Researcher: The target is a PilZ domain-containing protein from Sphingomonas: MPDQAMAIQETRSEPRDEVMHRTRATDGEGNGVKLVLVNVSPSGLMARCDRDPVAGDLLRVVLPIIGEVVAQVRWSLGGRIGCSFDSTIPLKAYYGMLTAMLRNS

The starting design is an 83-residue minibinder: QRPPRPFSVEAVLDRMLSHAEEAERLARGNRRFRRELRRQRRRLLRLRRAGRTEEALEVGFRILDIIDRNSPGFAALVRAAAQ

Structure prediction before any mutation:
């Protein structure tokens, strides 16, 4: 499938950092969503999710240091979701977030 | 017991230095900007070698702030080049 190949290629285009960080999000209807972030990058995240959103859904995800960010669900499979951020996280904020995750676990 | 974390402060410092090196390379036409980046990178390396990890991180964040403040386009190029 060309679309799946393109998504995989785009995911490989920047380094991802493995994490294990519990947080919350809010969906477009205002419902709470529990997430366990398993990897992140300045452009997106992959998480375990207690809901089953669909591709295209928006989540307002709480990240350390950065606060709330808008993420679009790109895929949802087997209790995991891949999301892209509405805008790329600046480098200082991104590494601040990672350092906070290391120190708050 | 908590599982081991796959990421470390040493890895953060390595990534910060990598970004600084790429930023210096990409900033070839801006002597003042490059000089500031080089000074901070060398300071980070000295602090790291001295075991002063918290101070090294602070310098690293300063480097990233300098990169981010240049422009969103420059920061994007630095991110892409570090791959």
């Amino acid at each position: 499938m060309p679309d799946q190949a393109m998504a995989i290629q785009e995911t490989r285009s920047e380094p991802r950092d493995e994490v294990m960080h519990r947080t919350r999000a809010t969906d477009g209807e205002g419902n709470g969503v529990k997430l366990v972030l398993v990897n992140v990058s300045p452009s997106g995240l992959m998480a375990r999710c207690d809901r089953d959103p669909v591709a295209g859904d928006l989540l307002r995800v709480v990240l350390p240091i950065i606060g709330e960010v808008v993420a679009q669900v790109r895929w949802s499979l087997g209790g995991r979701i891949g999301c892209s951020f509405d805008s790329t996280i600046p480098l200082k904020a991104y590494y601040g977030m990672l350092t906070a995750m290391l120190r708050n676990s | 017991q908590r599982p081991p974390r796959p990421f470390s402060v040493e890895a953060v410092l390595d990534r910060m230095l990598s970004h600084a090196e790429e930023a210096e390379r990409l900033a070839r036409g801006n002597r003042r900007f490059r000089r500031e980046l080089r000074r901070q990178r060398r300071r980070l390396l000295r602090l790291r070698r001295a075991g002063r990890t918290e101070e090294a991180l602070e310098v690293g964040f300063r480097i990233l702030d300098i990169i981010d403040r240049n422009s969103p386009g420059f920061a994007a190029l630095v991110r892409a080049a570090a791959q």

How does it sit?

Modeller: Every structure and outcome here is computed rather than measured. Binder His19, Phe61, Leu64, Asp65 and Asp68 lie along the target's helical stretch from Leu91 to Gly96. Binder Phe7 reaches target Leu98 and Leu102, and binder Arg15 forms a salt bridge with Asp17 in a target loop.

Researcher: The first trial is Asp68→Leu. What happens to binding?

Modeller: Predicted binding falls sharply, and no reliable pose emerges. Asp68, in the binder's third helix, rests against target Pro90 and hydrogen-bonds to the backbone of Leu91 and Lys92. Its carboxylate probably caps the start of that target helix, which leucine cannot do.

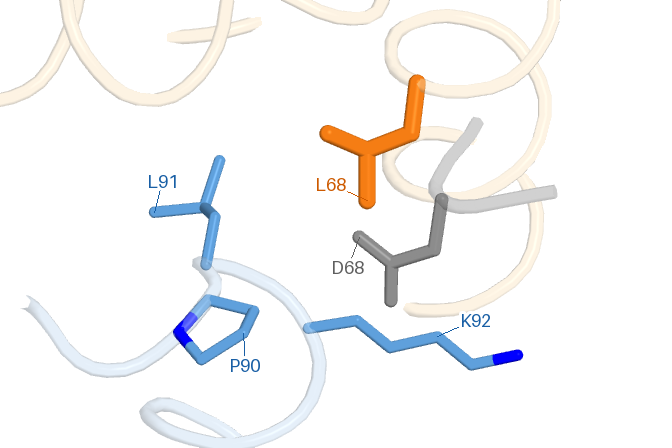
Asp68→Leu near Pro90, Leu91 and Lys92, with the old side chain gray, the new one orange and target residues blue. Throughout, dashed lines are the polar contacts of just the one model drawn; only those that persist from model to model count as bonds in the text.

Researcher: With Leu64→Ile, does binding go down?

Modeller: Yes, it is predicted to drop steeply, leaving the pose uncertain. Leu64, also in the third helix, lies against target Leu91, Lys92 and Tyr95. Isoleucine branches closer to the backbone and may crowd this spot.

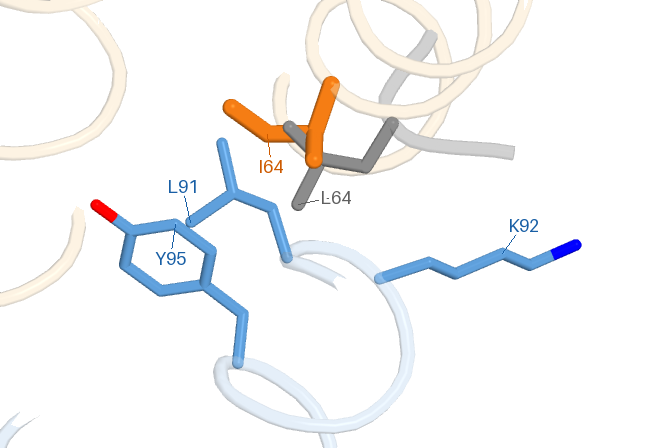
Leu64→Ile near target Leu91, Lys92 and Tyr95.

Researcher: Is binding stronger or weaker with Leu57→Glu?

Modeller: Weaker, by prediction. This third-helix leucine only grazes target Arg103. Glutamate finds no lasting partner, and binder Glu54 loses its salt bridge to Arg103, though binder Arg79 gains one to target Glu14. The added charge may unsettle the local packing.

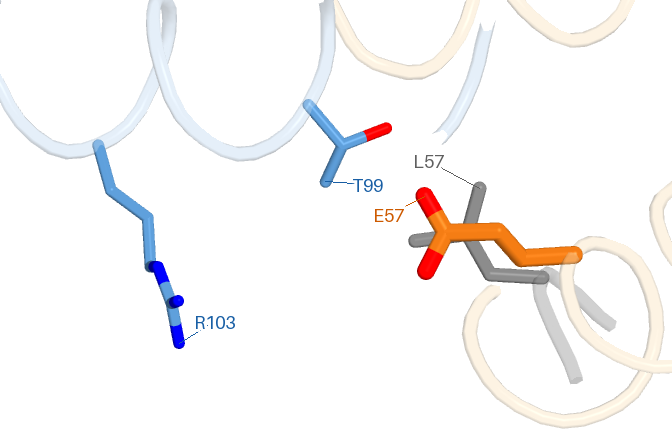
Leu57→Glu near target Thr99 and Arg103.

Researcher: Would Val12→Ile be a step backward?

Modeller: No, a predicted step forward, and it becomes the running best. Valine, in the first helix, just brushes target Tyr95, Thr99 and Leu102. Isoleucine settles against Leu98, so its extra carbon probably fills a hydrophobic gap.

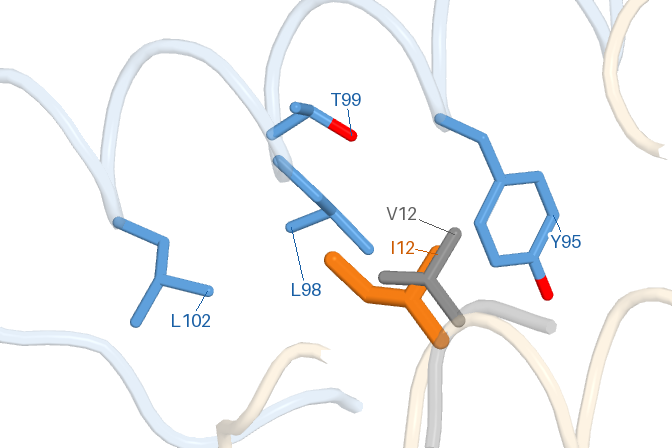
Val12→Ile near target Tyr95, Leu98, Thr99 and Leu102.

Researcher: Does the Gln1→Asn variant hold on as well as the running best?

Modeller: Yes, about as well in the prediction, and Gln1 stays. The binder's tip trades a glancing contact with target Gln9 for one with Ser13, and neither seems to matter much.

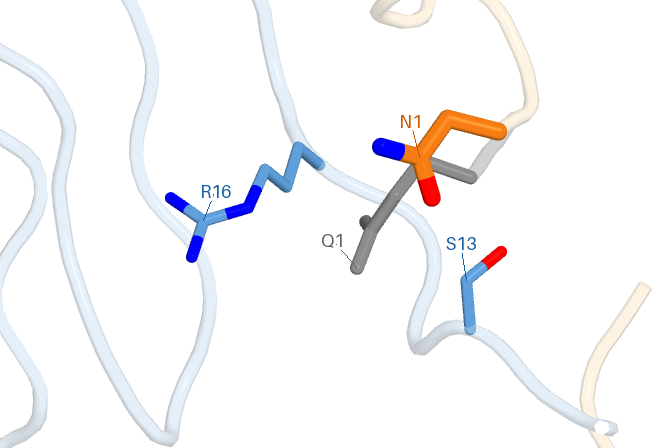
Gln1→Asn near target Ser13 and Arg16.

Researcher: What does Phe7→Leu do to binding?

Modeller: Predicted binding increases, making this the running best. In the binder's opening loop, phenylalanine spans target Glu18, Val19, Leu98, Met101 and Leu102. Leucine keeps only Leu98 and Leu102, but binder Ile12 now meets target Thr99, and binder Ile67 meets Leu91. The smaller side chain may let the helices seat better.

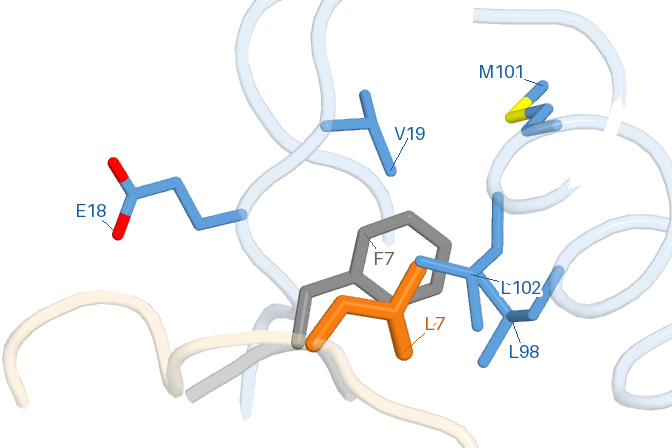
Phe7→Leu near target Glu18, Val19, Leu98, Met101 and Leu102.

Researcher: Does Met16→Ser lower binding?

Modeller: No, it is expected to hold steady, and Met16 remains. This first-helix methionine only skims target Tyr95, so serine gives up little. Binder Phe61 gains contact with target Thr99, and binder Arg79 pairs with Glu14, without clear benefit.

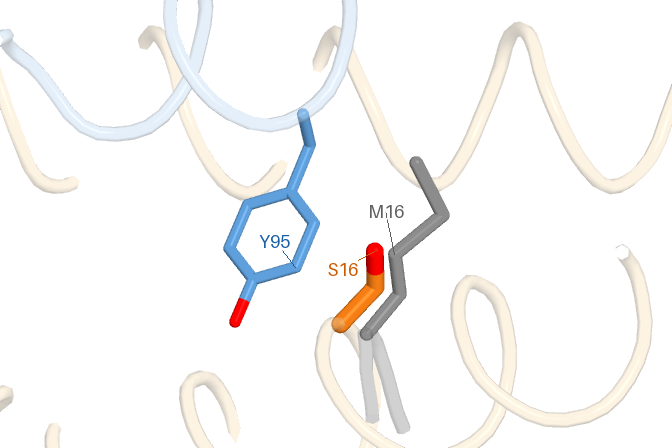
Met16→Ser near target Tyr95.

Researcher: Stronger or weaker with Asp68→Phe?

Modeller: Much weaker in the prediction. The hydrogen bonds to target Leu91 and Lys92 vanish, the ring finds no stable contact, and the binder shifts. As with leucine, hydrophobic bulk seems unable to replace the helix cap.

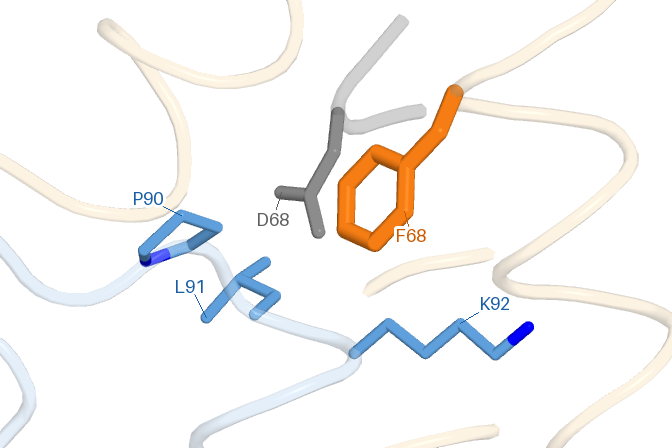
Asp68→Phe near target Pro90, Leu91 and Lys92.

Researcher: Would Arg5→Glu, Phe61→Tyr and Asp65→Ser together be a setback?

Modeller: Yes, modelled binding worsens. Arg5, in the opening loop, has a salt bridge to target Asp17 and backbone hydrogen bonds to Arg16 and Glu18. Glutamate loses them all, perhaps repelled by that acidic loop. Tyr61 adds a hydrogen bond to target Thr99, while Ser65 loosens the contact with Lys92. No single substitution can be blamed.

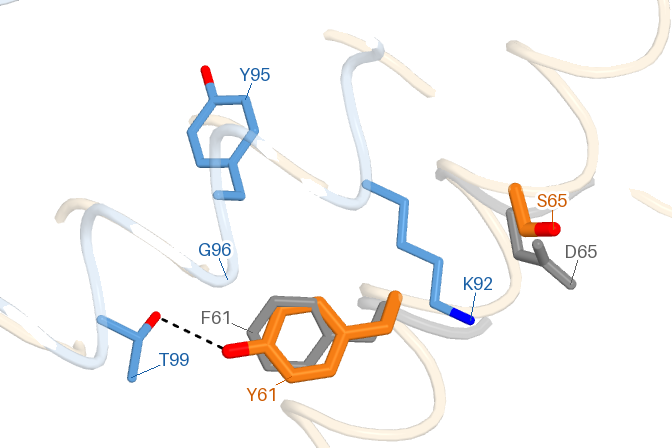
Phe61→Tyr and Asp65→Ser near target Lys92, Tyr95, Gly96 and Thr99.

Researcher: Does the Ile12→Arg variant keep its grip?

Modeller: No, its predicted hold is far poorer. Isoleucine nestles against target Leu98 and Thr99, whereas arginine only brushes Thr99 and the pose moves. A long, charged side chain probably suits this largely hydrophobic patch badly.

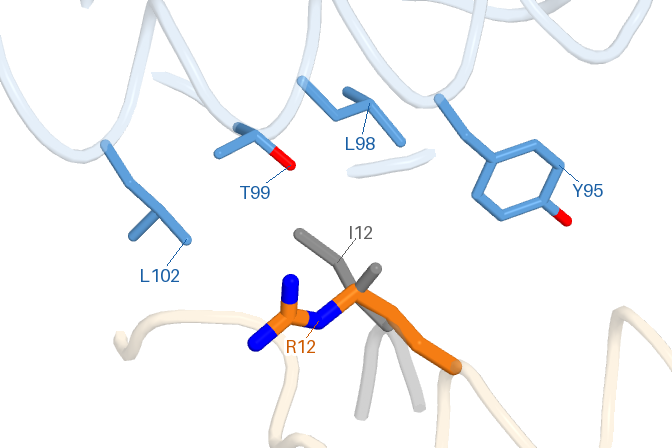
Ile12→Arg near target Tyr95, Leu98, Thr99 and Leu102.

Researcher: What happens with Leu77→Met?

Modeller: Computed binding stays put, so Leu77 is retained. Neither side chain at this fourth-helix position touches the target consistently, which may explain the indifference.

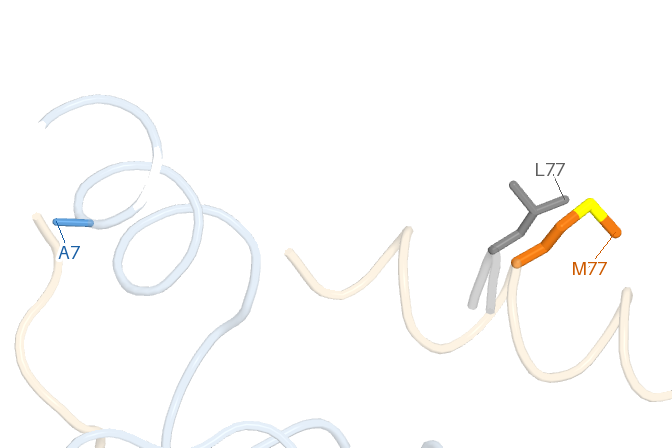
Leu77→Met with target Ala7.

Researcher: And with Ile67→Leu, does binding go down?

Modeller: Yes, the prediction drops. Both isomers reach target Leu91 from the third helix, so the local contact doesn't explain it. Elsewhere, binder Arg5 lets go of target Pro15 and Asp17, while binder Arg79 pairs with Glu14.

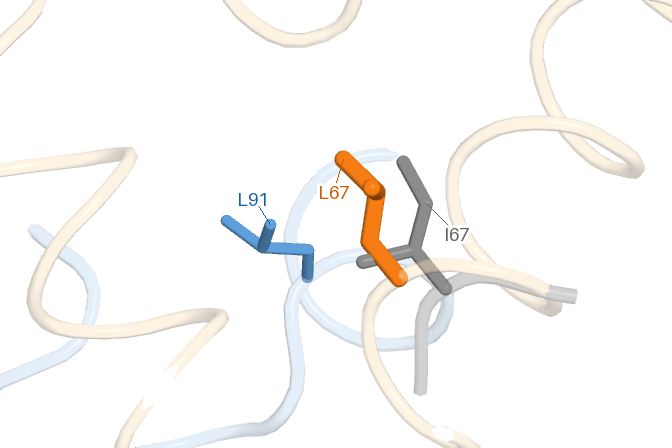
Ile67→Leu near target Leu91.

Researcher: Take Val9→Phe, Asp68→Trp and Ala76→Leu together. Stronger or weaker?

Modeller: Far weaker, as modelled. Phe9, in the first helix, turns light contacts with target Leu102 and Arg103 into firm packing and adds Thr99. Position 76 stays off the target, and Trp68 forfeits the backbone hydrogen bonds. The earlier Asp68 trials make that loss the likely cause, though it isn't isolated here.

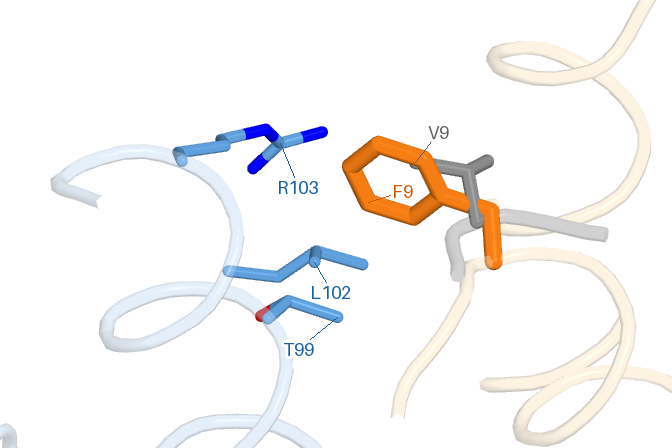
Val9→Phe near target Thr99, Leu102 and Arg103.

Researcher: Would Arg15→His, Leu57→Val and Leu64→Lys be a step backward?

Modeller: Yes, a large one by prediction, with no dependable pose. Histidine is shorter and mostly neutral, a poor stand-in for the salt bridge to target Asp17. Lysine brings positive charge beside target Lys92, while Leu57 has little contact to lose. Their separate effects are unknown.

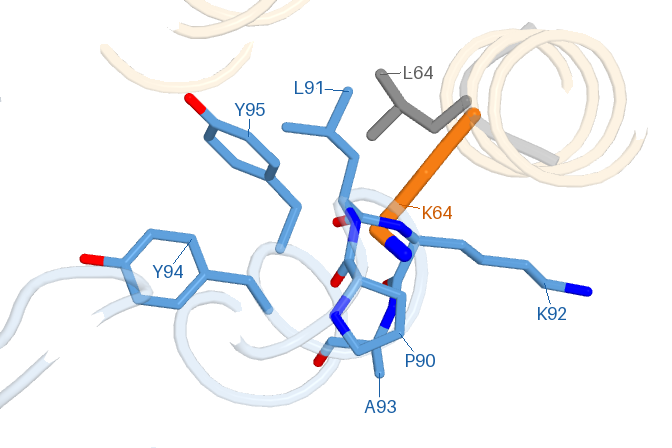
Leu64→Lys laid onto the earlier design's pose, near target Pro90 through Tyr95.

Researcher: Does the Ile12→Val variant hold on just as well?

Modeller: No, it is predicted to hold less well. Packing against target Leu98 and Thr99 gives way to faint contacts, supporting the idea that isoleucine's extra reach matters.

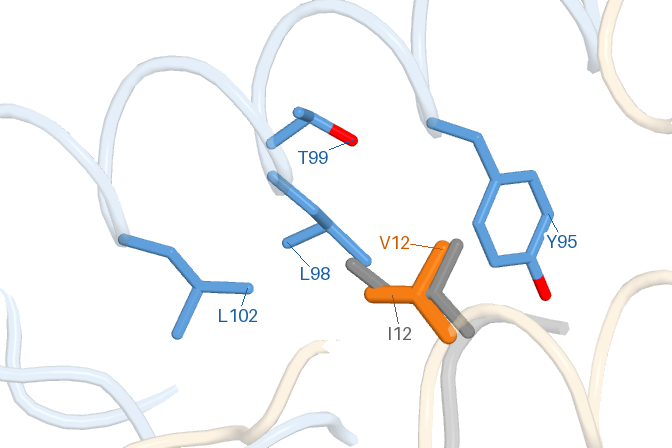
Ile12→Val near target Tyr95, Leu98, Thr99 and Leu102.

Researcher: What happens to binding with Pro4→Gly, Leu64→Gly and Phe74→Lys?

Modeller: It increases in the prediction, and all three join the running best. Gly4 gives up proline's contacts with target Glu18 and Asn39, Gly64 hardly touches Leu91, Lys92 and Tyr95, and position 74 stays off the target. The pose shifts: binder Arg5 releases target Asp17, binder Leu7 reaches Met101, and binder Arg15 gains Pro15 and a hydrogen bond to Arg16's backbone. Removing bulk may allow a better seating, but no one substitution can take the credit.

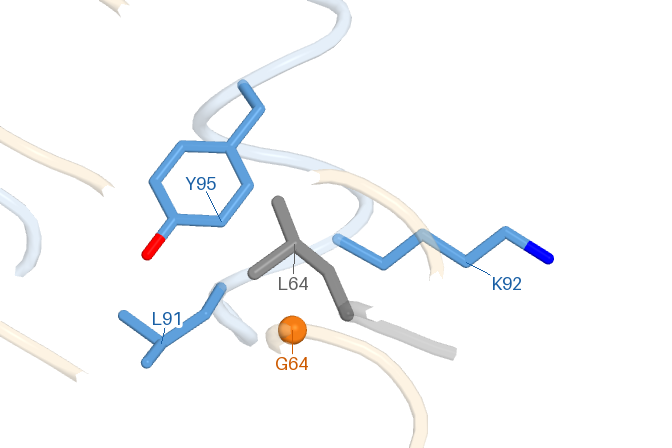
Leu64→Gly near target Leu91, Lys92 and Tyr95.

Researcher: Does Arg15→His alone reduce binding?

Modeller: Yes, predicted binding drops heavily. From the first helix, histidine still touches target Pro15 and hydrogen-bonds to Asp17, but the salt bridge and the bond to Arg16's backbone disappear, and the pose changes. Arginine's charge and length both seem important.

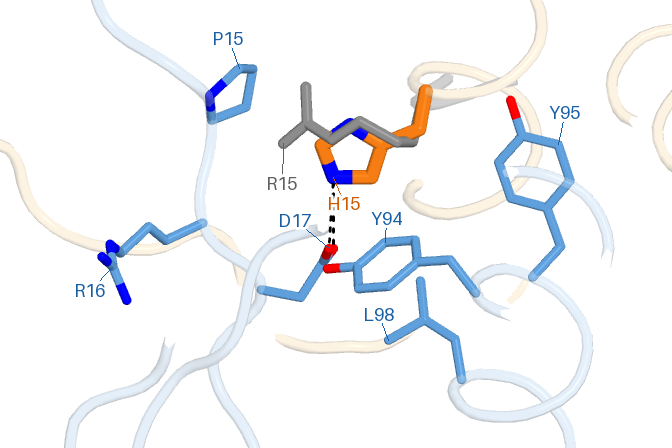
Arg15→His near target Pro15, Arg16, Asp17, Tyr94, Tyr95 and Leu98.

Researcher: Stronger or weaker with Leu77→Val?

Modeller: Neither; the predictions are about equal, and Leu77 stays. In the running best it now rests on target Pro90. Valine loses that contact and the pose shifts, so the contact appears dispensable.

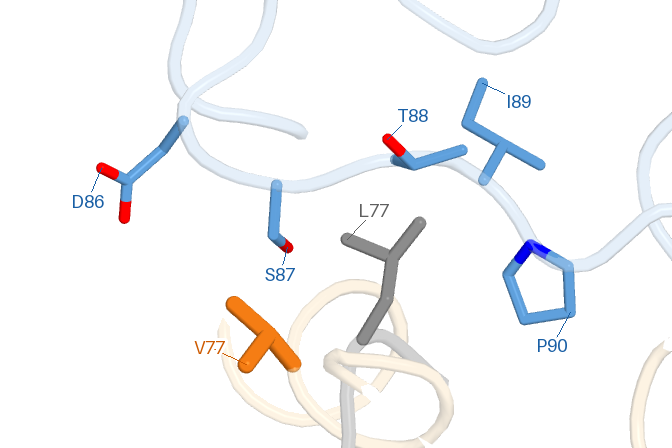
Leu77→Val near target Asp86 through Pro90.

Researcher: Which design comes out best overall?

Modeller: The one carrying Pro4→Gly, Phe7→Leu, Val12→Ile, Leu64→Gly and Phe74→Lys. It is predicted to bind far better than the start, with a confidently modelled interface.

Its sequence is: QRPGRPLSVEAILDRMLSHAEEAERLARGNRRFRRELRRQRRRLLRLRRAGRTEEALEVGFRIGDIIDRNSPGKAALVRAAAQ

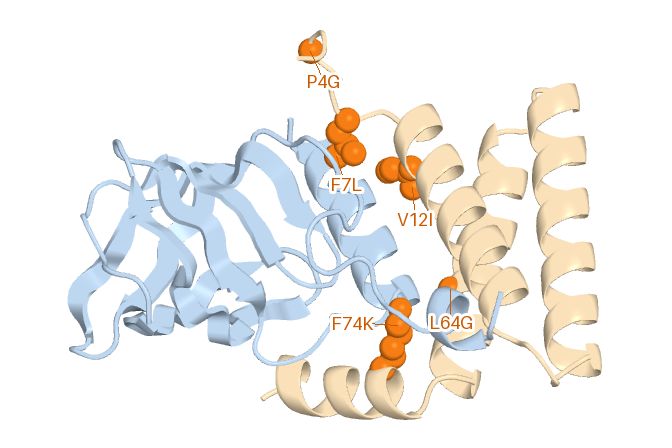
The final complex, with the target pale blue, the binder pale orange and side chains that differ from the start as orange spheres.

Researcher: So what does this target want from a binder?

Modeller: The predictions favor two polar anchors: binder Asp68 against the backbone of target Leu91 and Lys92, and binder Arg15 against target Asp17 and the backbone of Arg16. They also favor well-fitted aliphatic side chains, with binder Leu7 on target Leu98, Met101 and Leu102, Ile12 on Leu98, and Ile67 on Leu91. Binder His19 and Phe61 flank target Tyr95, though neither is tested alone. Glycine suits binder position 64, at least alongside Gly4 and Lys74, while positions 1, 16 and 77 tolerate the substitutions tried.

The predictions argue against hydrophobic replacements for Asp68, histidine at 15, arginine or valine at 12, isoleucine at 64, leucine at 67 and glutamate at 57. Keeping the anchors and fitting the surface appear to matter more than adding contacts.